# Fitting an antibody to the loops and helices of a bacterial oxidase

The surface our antibody covers is a patch of loops, bordered by helices and a short stretch of strand, with acidic, basic and aromatic side chains close together. It belongs to pyridoxine/pyridoxamine 5'-phosphate oxidase from Micrococcales, and our sequence may represent just one domain.

Here is the target: MTLDPQDRAAIAAHVREEGRGIVATVTPDGEPEAALVGITALDDGTLIFNVVPWARKLANIEANGRAAVVVGTTARVSVQFEGAATITEGDEAEHFAAEFERLMPGSKSRYEGYEVVVVRPEWLRVYDVSHRPPLVVEAAW

And here is the starting antibody Fv: VH: EVQLQQSGAELVRPGASVKLSCTASGFSITSVYMHWVKQRPEQGLEWIGRIDAKYGETEYDPSFQGKATITADTSSNTAYLELSSLTSEDTAVYYCTRTRKRGQVGMDYWGQGTSVTVSS VL: DIQMTQSPASLSASVGETVTITCRASGNIEHWFAWYQQKQGKSPQLLVYNANKLADGVPSRFSGSGSGTQYSLKINSLQPEDFGSYYCQHLLEDYPRTFGGGTKLEVK

Here is the predicted structure of the unmutated complex.
């Protein structure tokens, strides 16, 4: 079974199944930083995660608005994403927080101070080791 | 401009109940957590509990379980604190205050306080 | 529950002095922590949020520091308007948002 990178809903379902991912951000000085987060996706491919308001990745996203994400690190299929990252506010934050909780029951996205971040991928790569040689396919979104 | 306007002073008998109100302006109480805090004469601050008015969810300090009931009316943008079975230990000033749901962790605006005196 | 041990309970100081008030939590609360000032007869006012961020309008002579279980409020060069009571509070989710016992800062 091979994920089609043009099928946003199938990619999103894989993200939801994995439930966790590595988010990479860059400091204002160009230094890479990465952390494990709980993460989900909407069927349009929008990725959602939350963080405490003092998280280093928030300052990085404020500085450059970019993130990379890897999901499926222990699975036969991993997906790499690169795109725009936004710290959501107001009604948008309420919407994405509600979606996060719906898709990840028991989440803490409504806890005091938590920020809700979305990543809108512009490029992704599916790496599938179920094949020999491994299948590697890319898409622009 | 953000304001929390509390109801006026109460003089009540032991065993009675009282319901205090806190009306917000400049923001919707569904966009924040509304809290109630007790301060007895010459004493410190005691957290009573909070409400998420959007979902009707409450949380209380265990010492106020059964004593305090926090409610909200989103149409009037008002939070309430009801105190039951009043005793002299309930004589205090009661403050309403809020915390933001995102970013800032702290009670950033406070009402003026409502004095409750339980007289036997 | 997480208990907040605030010290000292009272403090006498002169205008121009620097004072430090401390608060210890019985469990790890990270930056779910705030400081408040309460002048006699008035409502409390937020001084520090997220453990170390000054609220709007708070003079820069105030500073908050700490994380984990140990927190401090420092007031450099006390002014007449700084006398009053100070409270710490943790705001860790799923725990009662308890306050410290308070510090009464009086003019010497």
């Amino acid at each position: 079974m091979t994920l089609d990178p043009q099928d946003r809903a199938a990619i999103a379902a894989h993200v939801r199944e994995e439930g966790r991912g590595i988010v990479a951000t860059v400091t204002p000085d160009g230094e890479p930083e990465a952390a494990l987060v709980g993460i989900t996706a909407l069927d349009d491919g929008t990725l959602i995660f939350n963080v405490v308001p003092w998280a280093r990745k928030l300052a990085n996203i404020e500085a450059n608005g970019r993130a990379a994400v890897v999901v499926g690190t222990t699975a036969r299929v991993s997906v790499q994403f690169e795109g725009a990252a936004t710290i959501t506010e107001g009604d948008e934050a309420e919407h994405f927080a509600a979606e996060f909780e719906r898709l990840m029951p028991g989440s803490k996205s409504r806890y005091e101070g938590y920020e809700v971040v979305v990543v809108r991928p512009e490029w992704l790569r599916v790496y599938d080791v179920s094949h020999r040689p491994p299948l590697v396919v890319e898409a622009a979104w | 401009e953000v304001q929390l306007q509390q109801s006026g002073a109460e003089l009540v008998r032991p065993g009675a109940s009282v319901k205090l109100s806190c009306t917000a302006s400049g923001f919707s109480i569904t966009s924040v957590y509304m809290h109630w805090v007790k301060q007895r004469p010459e004493q410190g601050l005691e957290w009573i509990g909070r409400i998420d008015a959007k979902y009707g969810e409450t949380e209380y300090d265990p010492s106020f379980q059964g004593k305090a009931t926090i409610t909200a009316d989103t149409s009037s943008n008002t939070a309430y604190l009801e105190l039951s079975s009043l005793t002299s230990e309930d004589t205090a000033v009661y403050y309403c205050t809020r915390t933001r749901k995102r970013g800032q962790v702290g009670m950033d605006y406070w009402g003026q306080g409502t004095s409750v005196t339980v007289s036997s | 529950d997480i208990q907040m041990t605030q010290s000292p309970a009272s403090l006498s100081a002169s205008v121009g002095e620097t004072v430090t008030i401390t608060c210890r939590a019985s469990g790890n609360i990270e930056h779910w922590f705030a400081w408040y000032q309460q002048k006699q007869g008035k409502s409390p006012q937020l001084l520090v949020y997220n453990a170390n961020k000054l609220a709007d309008g708070v003079p820069s002579r105030f500073s908050g520091s700490g994380s984990g279980t140990q927190y401090s409020l420092k007031i450099n060069s006390l002014q007449p308007e700084d006398f009053g009571s100070y409270y710490c509070q943790h705001l860790l989710e799923d725990y009662p948002r308890t306050f410290g016992g308070g510090t009464k800062l009086e003019v010497k």

Every verdict on binding comes from computation, as does every structure; nothing is measured. H: and L: mark the antibody's heavy and light chains, each numbered sequentially, and residues without a prefix belong to the target. We compare each mutant with the current lead, initially the starting Fv.

## 1. H:Y33S/R102H

This pair is predicted to be harmless, with no clear gain. In CDR-H1, H:Tyr33 rests against Glu112 and hydrogen bonds to the Arg110 backbone; serine bonds to Glu112 instead. In CDR-H3, histidine gives up H:Arg102's salt bridge to Glu94 but touches Ala93 and bonds to the Tyr114 backbone. Gains and losses may cancel, and we keep the starting Fv.

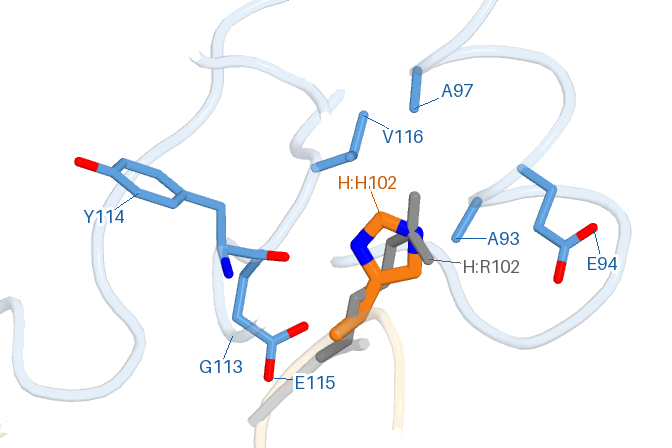
H:R102H near Ala93, Glu94 and Tyr114, with the old side chain in gray, the new one in orange and target residues in blue. Throughout, dashed lines are the polar contacts of just the one model drawn; the text follows the consensus of the predictions, so the two can differ.

## 2. H:Y33L/L:N50L/L:R97I

Predicted affinity decreases sharply, and the complex cannot be modelled reliably. Leucine cannot make H:Tyr33's hydrogen bond, while L:Asn50 lies at the edge of Pro53 and Trp54, and L:Arg97 grazes Glu112. All three replacements are hydrophobic, which may suit this polar surface poorly, but we cannot single one out.

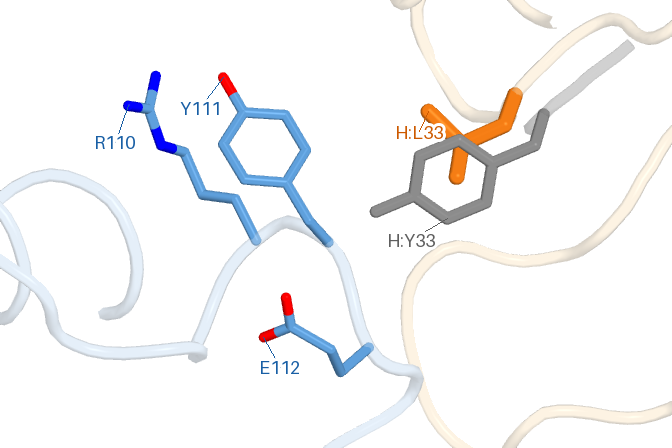
H:Y33L beside Arg110, Tyr111 and Glu112.

## 3. H:R50S/L:R97S

Here predicted affinity is far lower, with no dependable binding orientation. H:Arg50, in CDR-H2, forms a salt bridge with Glu112, and L:Arg97 sits close by. Two serines remove both positive charges, plausibly leaving that carboxylate poorly compensated when the antibody covers it.

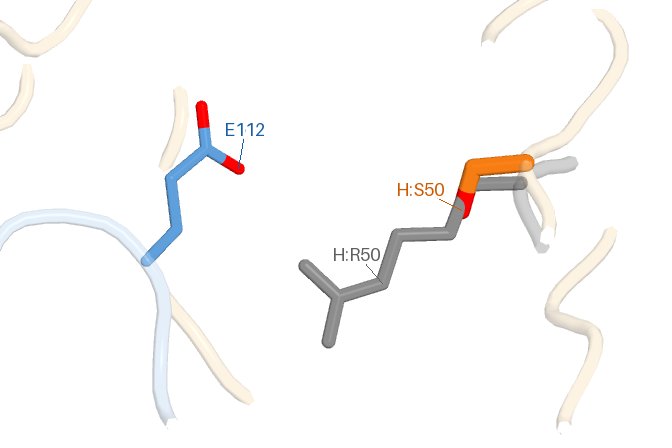
H:R50S next to Glu112.

## 4. L:D94L

Predicted affinity is essentially unchanged. This CDR-L3 aspartate hydrogen bonds to Tyr111, whereas leucine leans against it. Tyrosine offers both a hydroxyl and a ring, so either partner seems acceptable. The current lead stays.

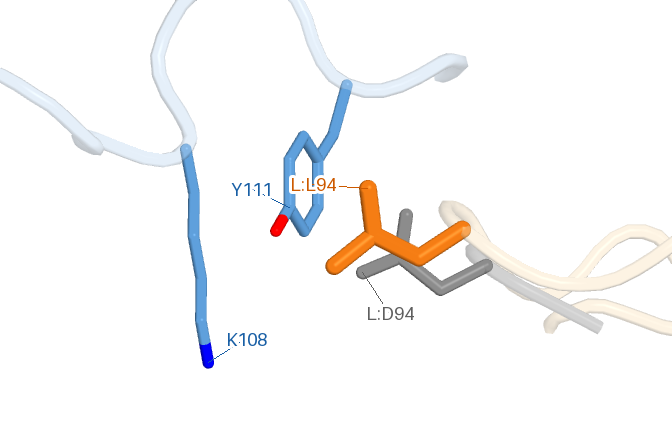
L:D94L with Lys108 and Tyr111.

## 5. H:Y55F/H:G103K/L:R97K

The combination is predicted to be harmful. H:Gly103 bonds through its backbone to Gly113 and Glu115; lysine instead lies against Glu115 and forms a salt bridge with Glu89. H:Phe55 meets Lys108 where tyrosine met Arg110, and L:Lys97 still only skims Glu112.

The antibody shifts, picking up contacts elsewhere but losing H:Tyr33's bond to Arg110 and H:Thr99's hold on Glu112. The new contacts apparently fail to repay those losses.

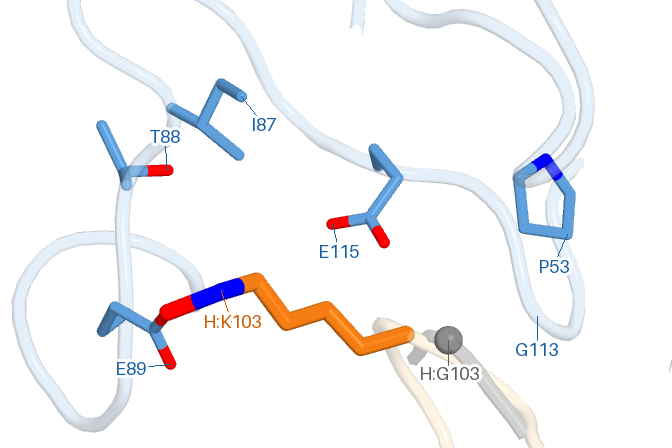
H:G103K among Glu89, Gly113 and Glu115.

## 6. L:N50K

This single change lowers predicted affinity greatly, and no credible complex emerges. The CDR-L2 asparagine hardly reaches Pro53 and Trp54, so lost contacts do not explain the result. Perhaps a long, charged side chain fits badly beside those rings.

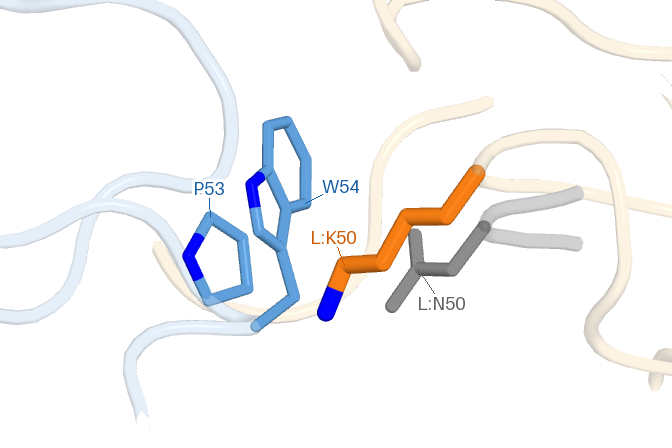
L:N50K beside Pro53 and Trp54.

## 7. H:Y33W/H:R102H/L:H31F

Together these are predicted to be very harmful, leaving the antibody's placement uncertain. Tryptophan adds bulk beside Glu112, phenylalanine replaces the histidine resting on Trp54, and H:Arg102's salt bridge goes. Mutant 1 tolerates H:R102H, so suspicion leans toward the two larger rings, although neither is tested alone.

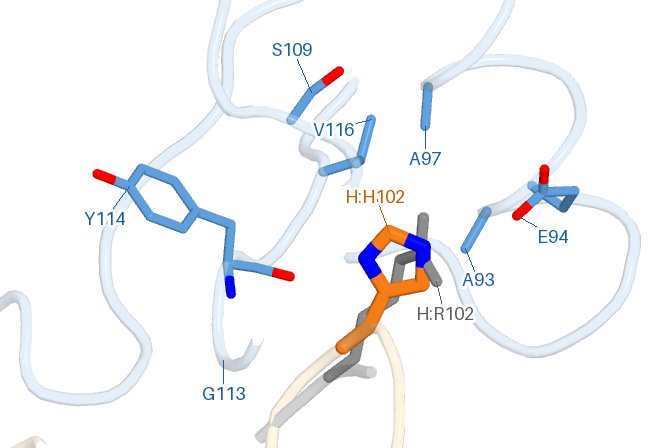
H:R102H near Glu94, Ser109 and Tyr114.

## 8. L:W32V

Predicted affinity falls steeply, and the model finds no convincing fit. L:Trp32, in CDR-L1, spreads across Val52, Trp54 and Tyr114 and hydrogen bonds to the Glu112 backbone. Valine is hydrophobic too, but it probably cannot span that patch, and its side chain has no hydrogen bond donor.

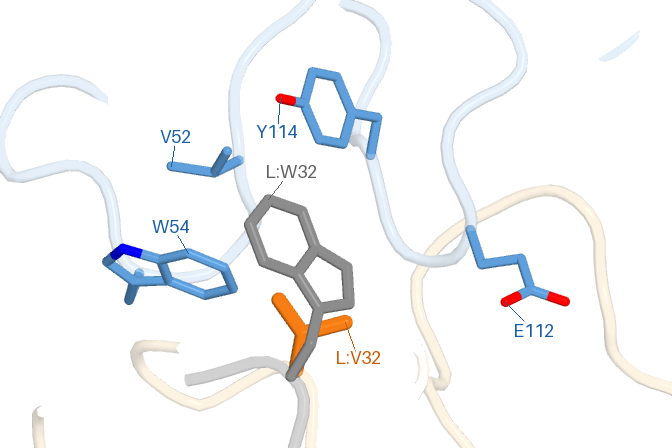
L:W32V with Val52, Trp54, Glu112 and Tyr114.

## 9. H:D52A/H:G103K/L:D94K

The predicted affinity of this mutant is much lower, and its docking is unresolved. Alanine removes H:Asp52's salt bridge to Arg110, one lysine replaces the glycine next to Gly113, and the other reverses the charge beside Tyr111. Both mutants carrying H:G103K fare badly, but each includes other changes.

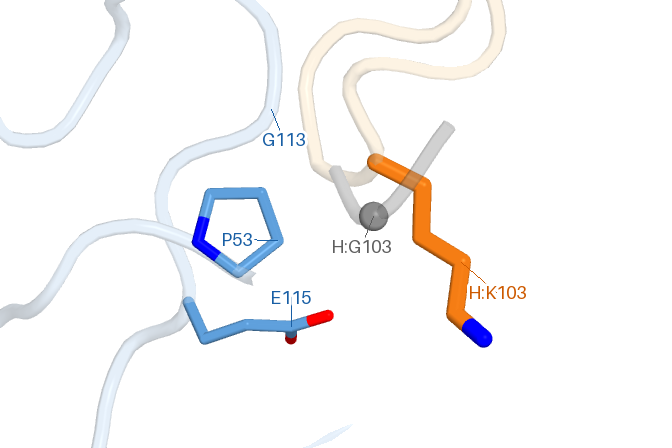
H:G103K near Pro53, Gly113 and Glu115, with the mutant overlaid on the current lead's pose.

## 10. H:Y33T/E57D/T99A

Predicted affinity increases, and this becomes the current lead. H:Thr33 both touches Glu112 and hydrogen bonds to it. H:Ala99 keeps contact with that glutamate while giving up threonine's bond, and the shorter H:Asp57 preserves the salt bridge to Arg110.

Around them, H:Arg100 and H:Lys101 gain backbone hydrogen bonds with Gly113 and Tyr114, and H:Tyr55 reaches Glu101. The bonds from H:Gly103 to Glu115 and L:Trp32 to Glu112 disappear. Smaller side chains may let CDR-H3 settle more closely along the target loop, though the credit belongs to the trio.

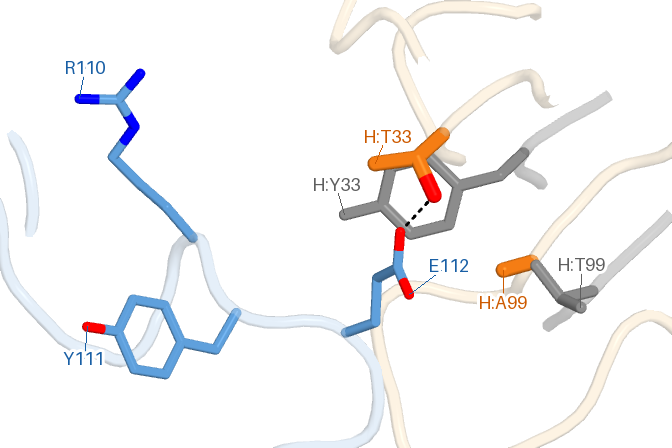
H:Y33T/T99A around Arg110, Tyr111 and Glu112.

## 11. H:R50Q/R102G

Replacing these arginines is predicted to be severely harmful, and no trustworthy arrangement remains. In the current lead, H:Arg50 only brushes Glu112, but H:Arg102 pairs with Glu94, bonds to the backbones of Ser109 and Tyr114, and rests on Val116. Glycine has no side chain to do that work, and losing charge near Glu112 may add to the damage.

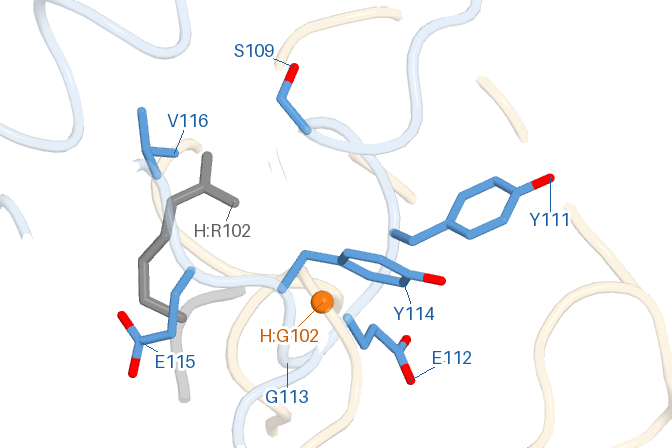
H:R102G near Ser109, Tyr114 and Val116, with the mutant superimposed on the current lead's pose.

## 12. H:K54W/H:R102L/L:W32L

We see a large decrease in predicted affinity, with no reliable model of the complex. H:Lys54 has only marginal contact with Ala98, but the other positions are heavily engaged. Leucine cannot reproduce H:Arg102's polar bonds, and it offers less surface than L:Trp32. That second loss echoes mutant 8 and could be enough by itself.

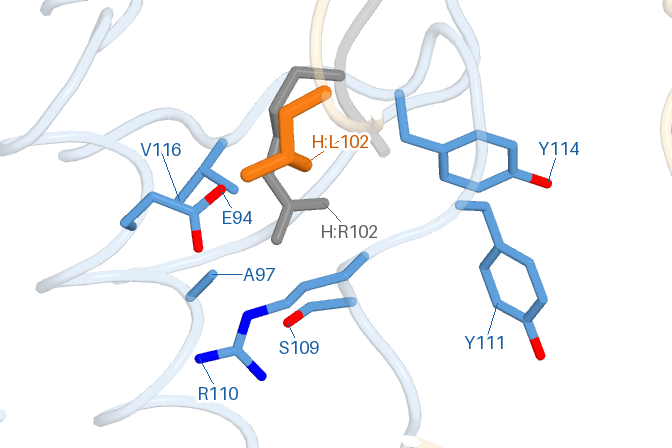
H:R102L among Glu94, Ser109, Tyr114 and Val116.

## 13. H:T33E/H:R100K/L:E93N

Predicted affinity is lower for this set. H:Glu33 puts a negative charge beside Glu112, where threonine offered a hydrogen bond. H:Lys100 loses the backbone bond to Gly113, and H:Lys101 its bond to Tyr114.

L:Asn93, meanwhile, removes a negative charge near Glu112 and bonds to its backbone, though it no longer rests on Tyr111. Any benefit there seems outweighed, and the whole set is dropped.

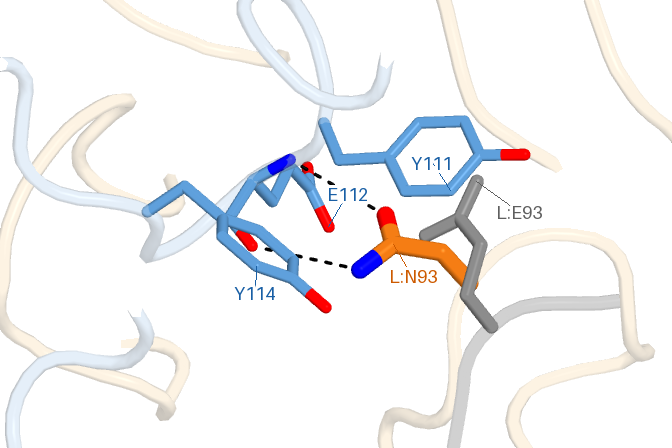
L:E93N beside Tyr111, Glu112 and Tyr114.

## 14. H:K101G

With this change, predicted affinity decreases drastically and the binding mode becomes unclear. H:Lys101 bonds to Gly113 and Tyr114 through its backbone, which glycine retains, so the contacts alone give no explanation. Glycine's flexibility may loosen the CDR-H3 shape that lines up those bonds.

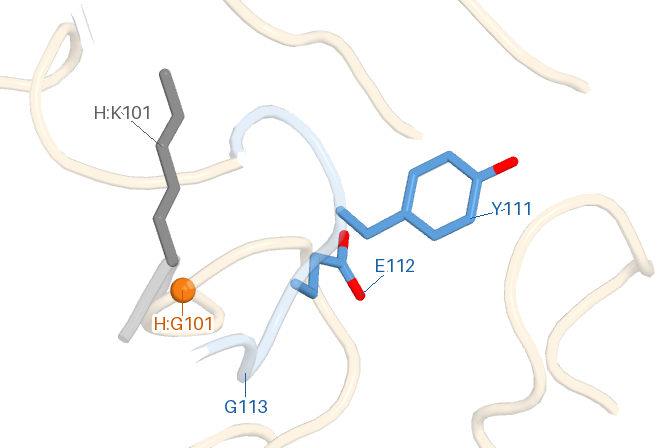
H:K101G near Tyr111, Glu112 and Gly113, with the mutant placed on the current lead's pose.

## 15. H:S31R/Q104I

This pair is predicted to be helpful, and we carry both changes forward. H:Ser31 has no lasting target contact, whereas arginine reaches the acidic helix, forming a salt bridge with Asp91 and lying against Glu94. H:Ile104 merely grazes Gly113, as glutamine does, and L:Asp94 loses its bond to Tyr111. The new salt bridge is the likelier source of the gain, but it is not isolated.

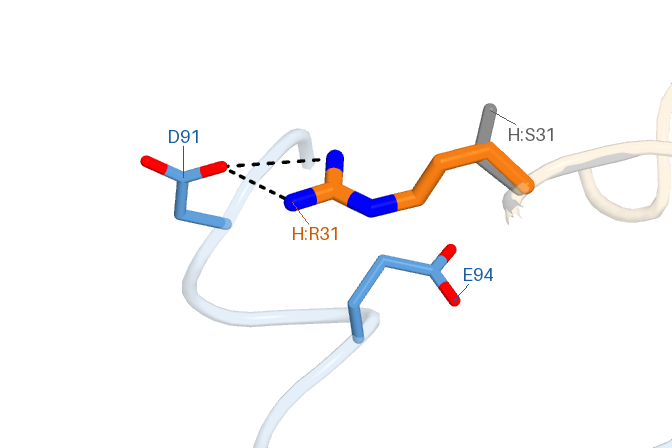
H:S31R with Asp91 and Glu94.

## 16. L:E93P

Predicted affinity is higher with proline, which joins the current lead. L:Glu93 touches Tyr111 but holds a negative charge near Glu112. Proline keeps the ring contact without the like charge, and may also stiffen CDR-L3. L:Asp94 regains its hydrogen bond to Tyr111, and L:Glu30 gains one to Trp54.

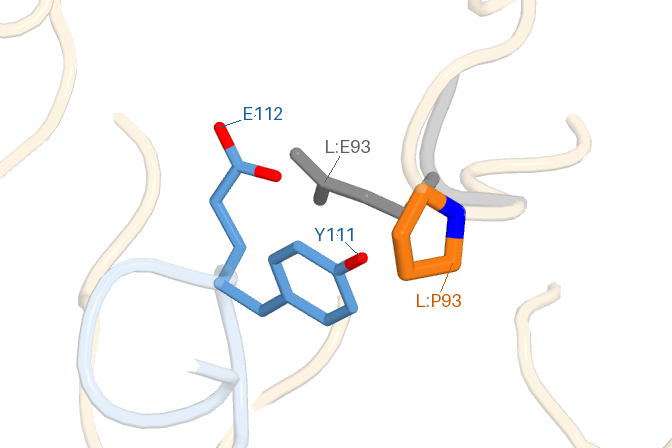
L:E93P next to Tyr111 and Glu112.

## What this target wants

The best design overall combines H:S31R/Y33T/E57D/T99A/Q104I with L:E93P. Its predicted affinity is far higher than that of the starting Fv, and its interface is modelled with confidence.

Its sequence is: VH: EVQLQQSGAELVRPGASVKLSCTASGFSITRVTMHWVKQRPEQGLEWIGRIDAKYGDTEYDPSFQGKATITADTSSNTAYLELSSLTSEDTAVYYCTRARKRGIVGMDYWGQGTSVTVSS VL: DIQMTQSPASLSASVGETVTITCRASGNIEHWFAWYQQKQGKSPQLLVYNANKLADGVPSRFSGSGSGTQYSLKINSLQPEDFGSYYCQHLLPDYPRTFGGGTKLEVK

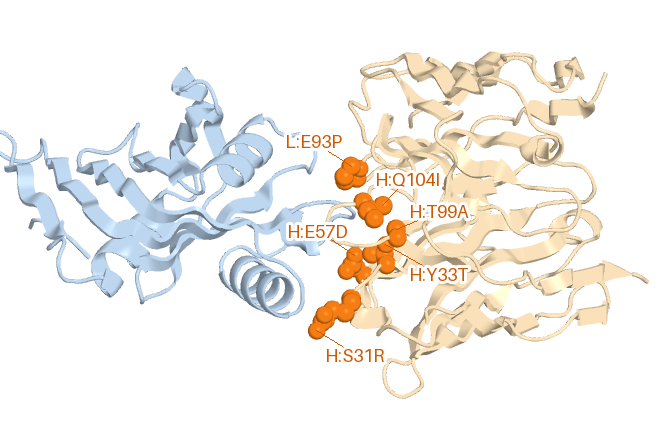
The final complex, with the target in pale blue, the antibody in pale orange and side chains that differ from the start as orange spheres.

The predictions favor surrounding Glu112 with hydrogen bond donors and positive charge. In the best design, H:Thr33 and H:His35 bond to it, H:Arg50 and L:Arg97 form salt bridges, and H:Ala99 fits alongside. Next door, the backbone of H:Arg100, H:Lys101 and H:Gly103 holds Gly113, with H:Lys101 also bonding to Tyr114.

Charges are matched on the flanks: H:Arg31 with Asp91, H:Arg102 with Glu94, and H:Asp57 with Arg110. On the light chain, the predictions favor the broad ring of L:Trp32 over Val52, Trp54 and Tyr114, and uncharged L:Pro93 against Tyr111. The neighboring L:Asp94 is more forgiving, accepting leucine in the starting Fv.

The clearest things to avoid are valine in place of L:Trp32, lysine in place of L:Asn50, and glycine in place of H:Lys101, each predicted to be very harmful alone. Less certainly, because the evidence comes from combined changes, the predictions disfavor adding acid near Glu112, removing the arginines around it, and replacing H:Gly103 with lysine.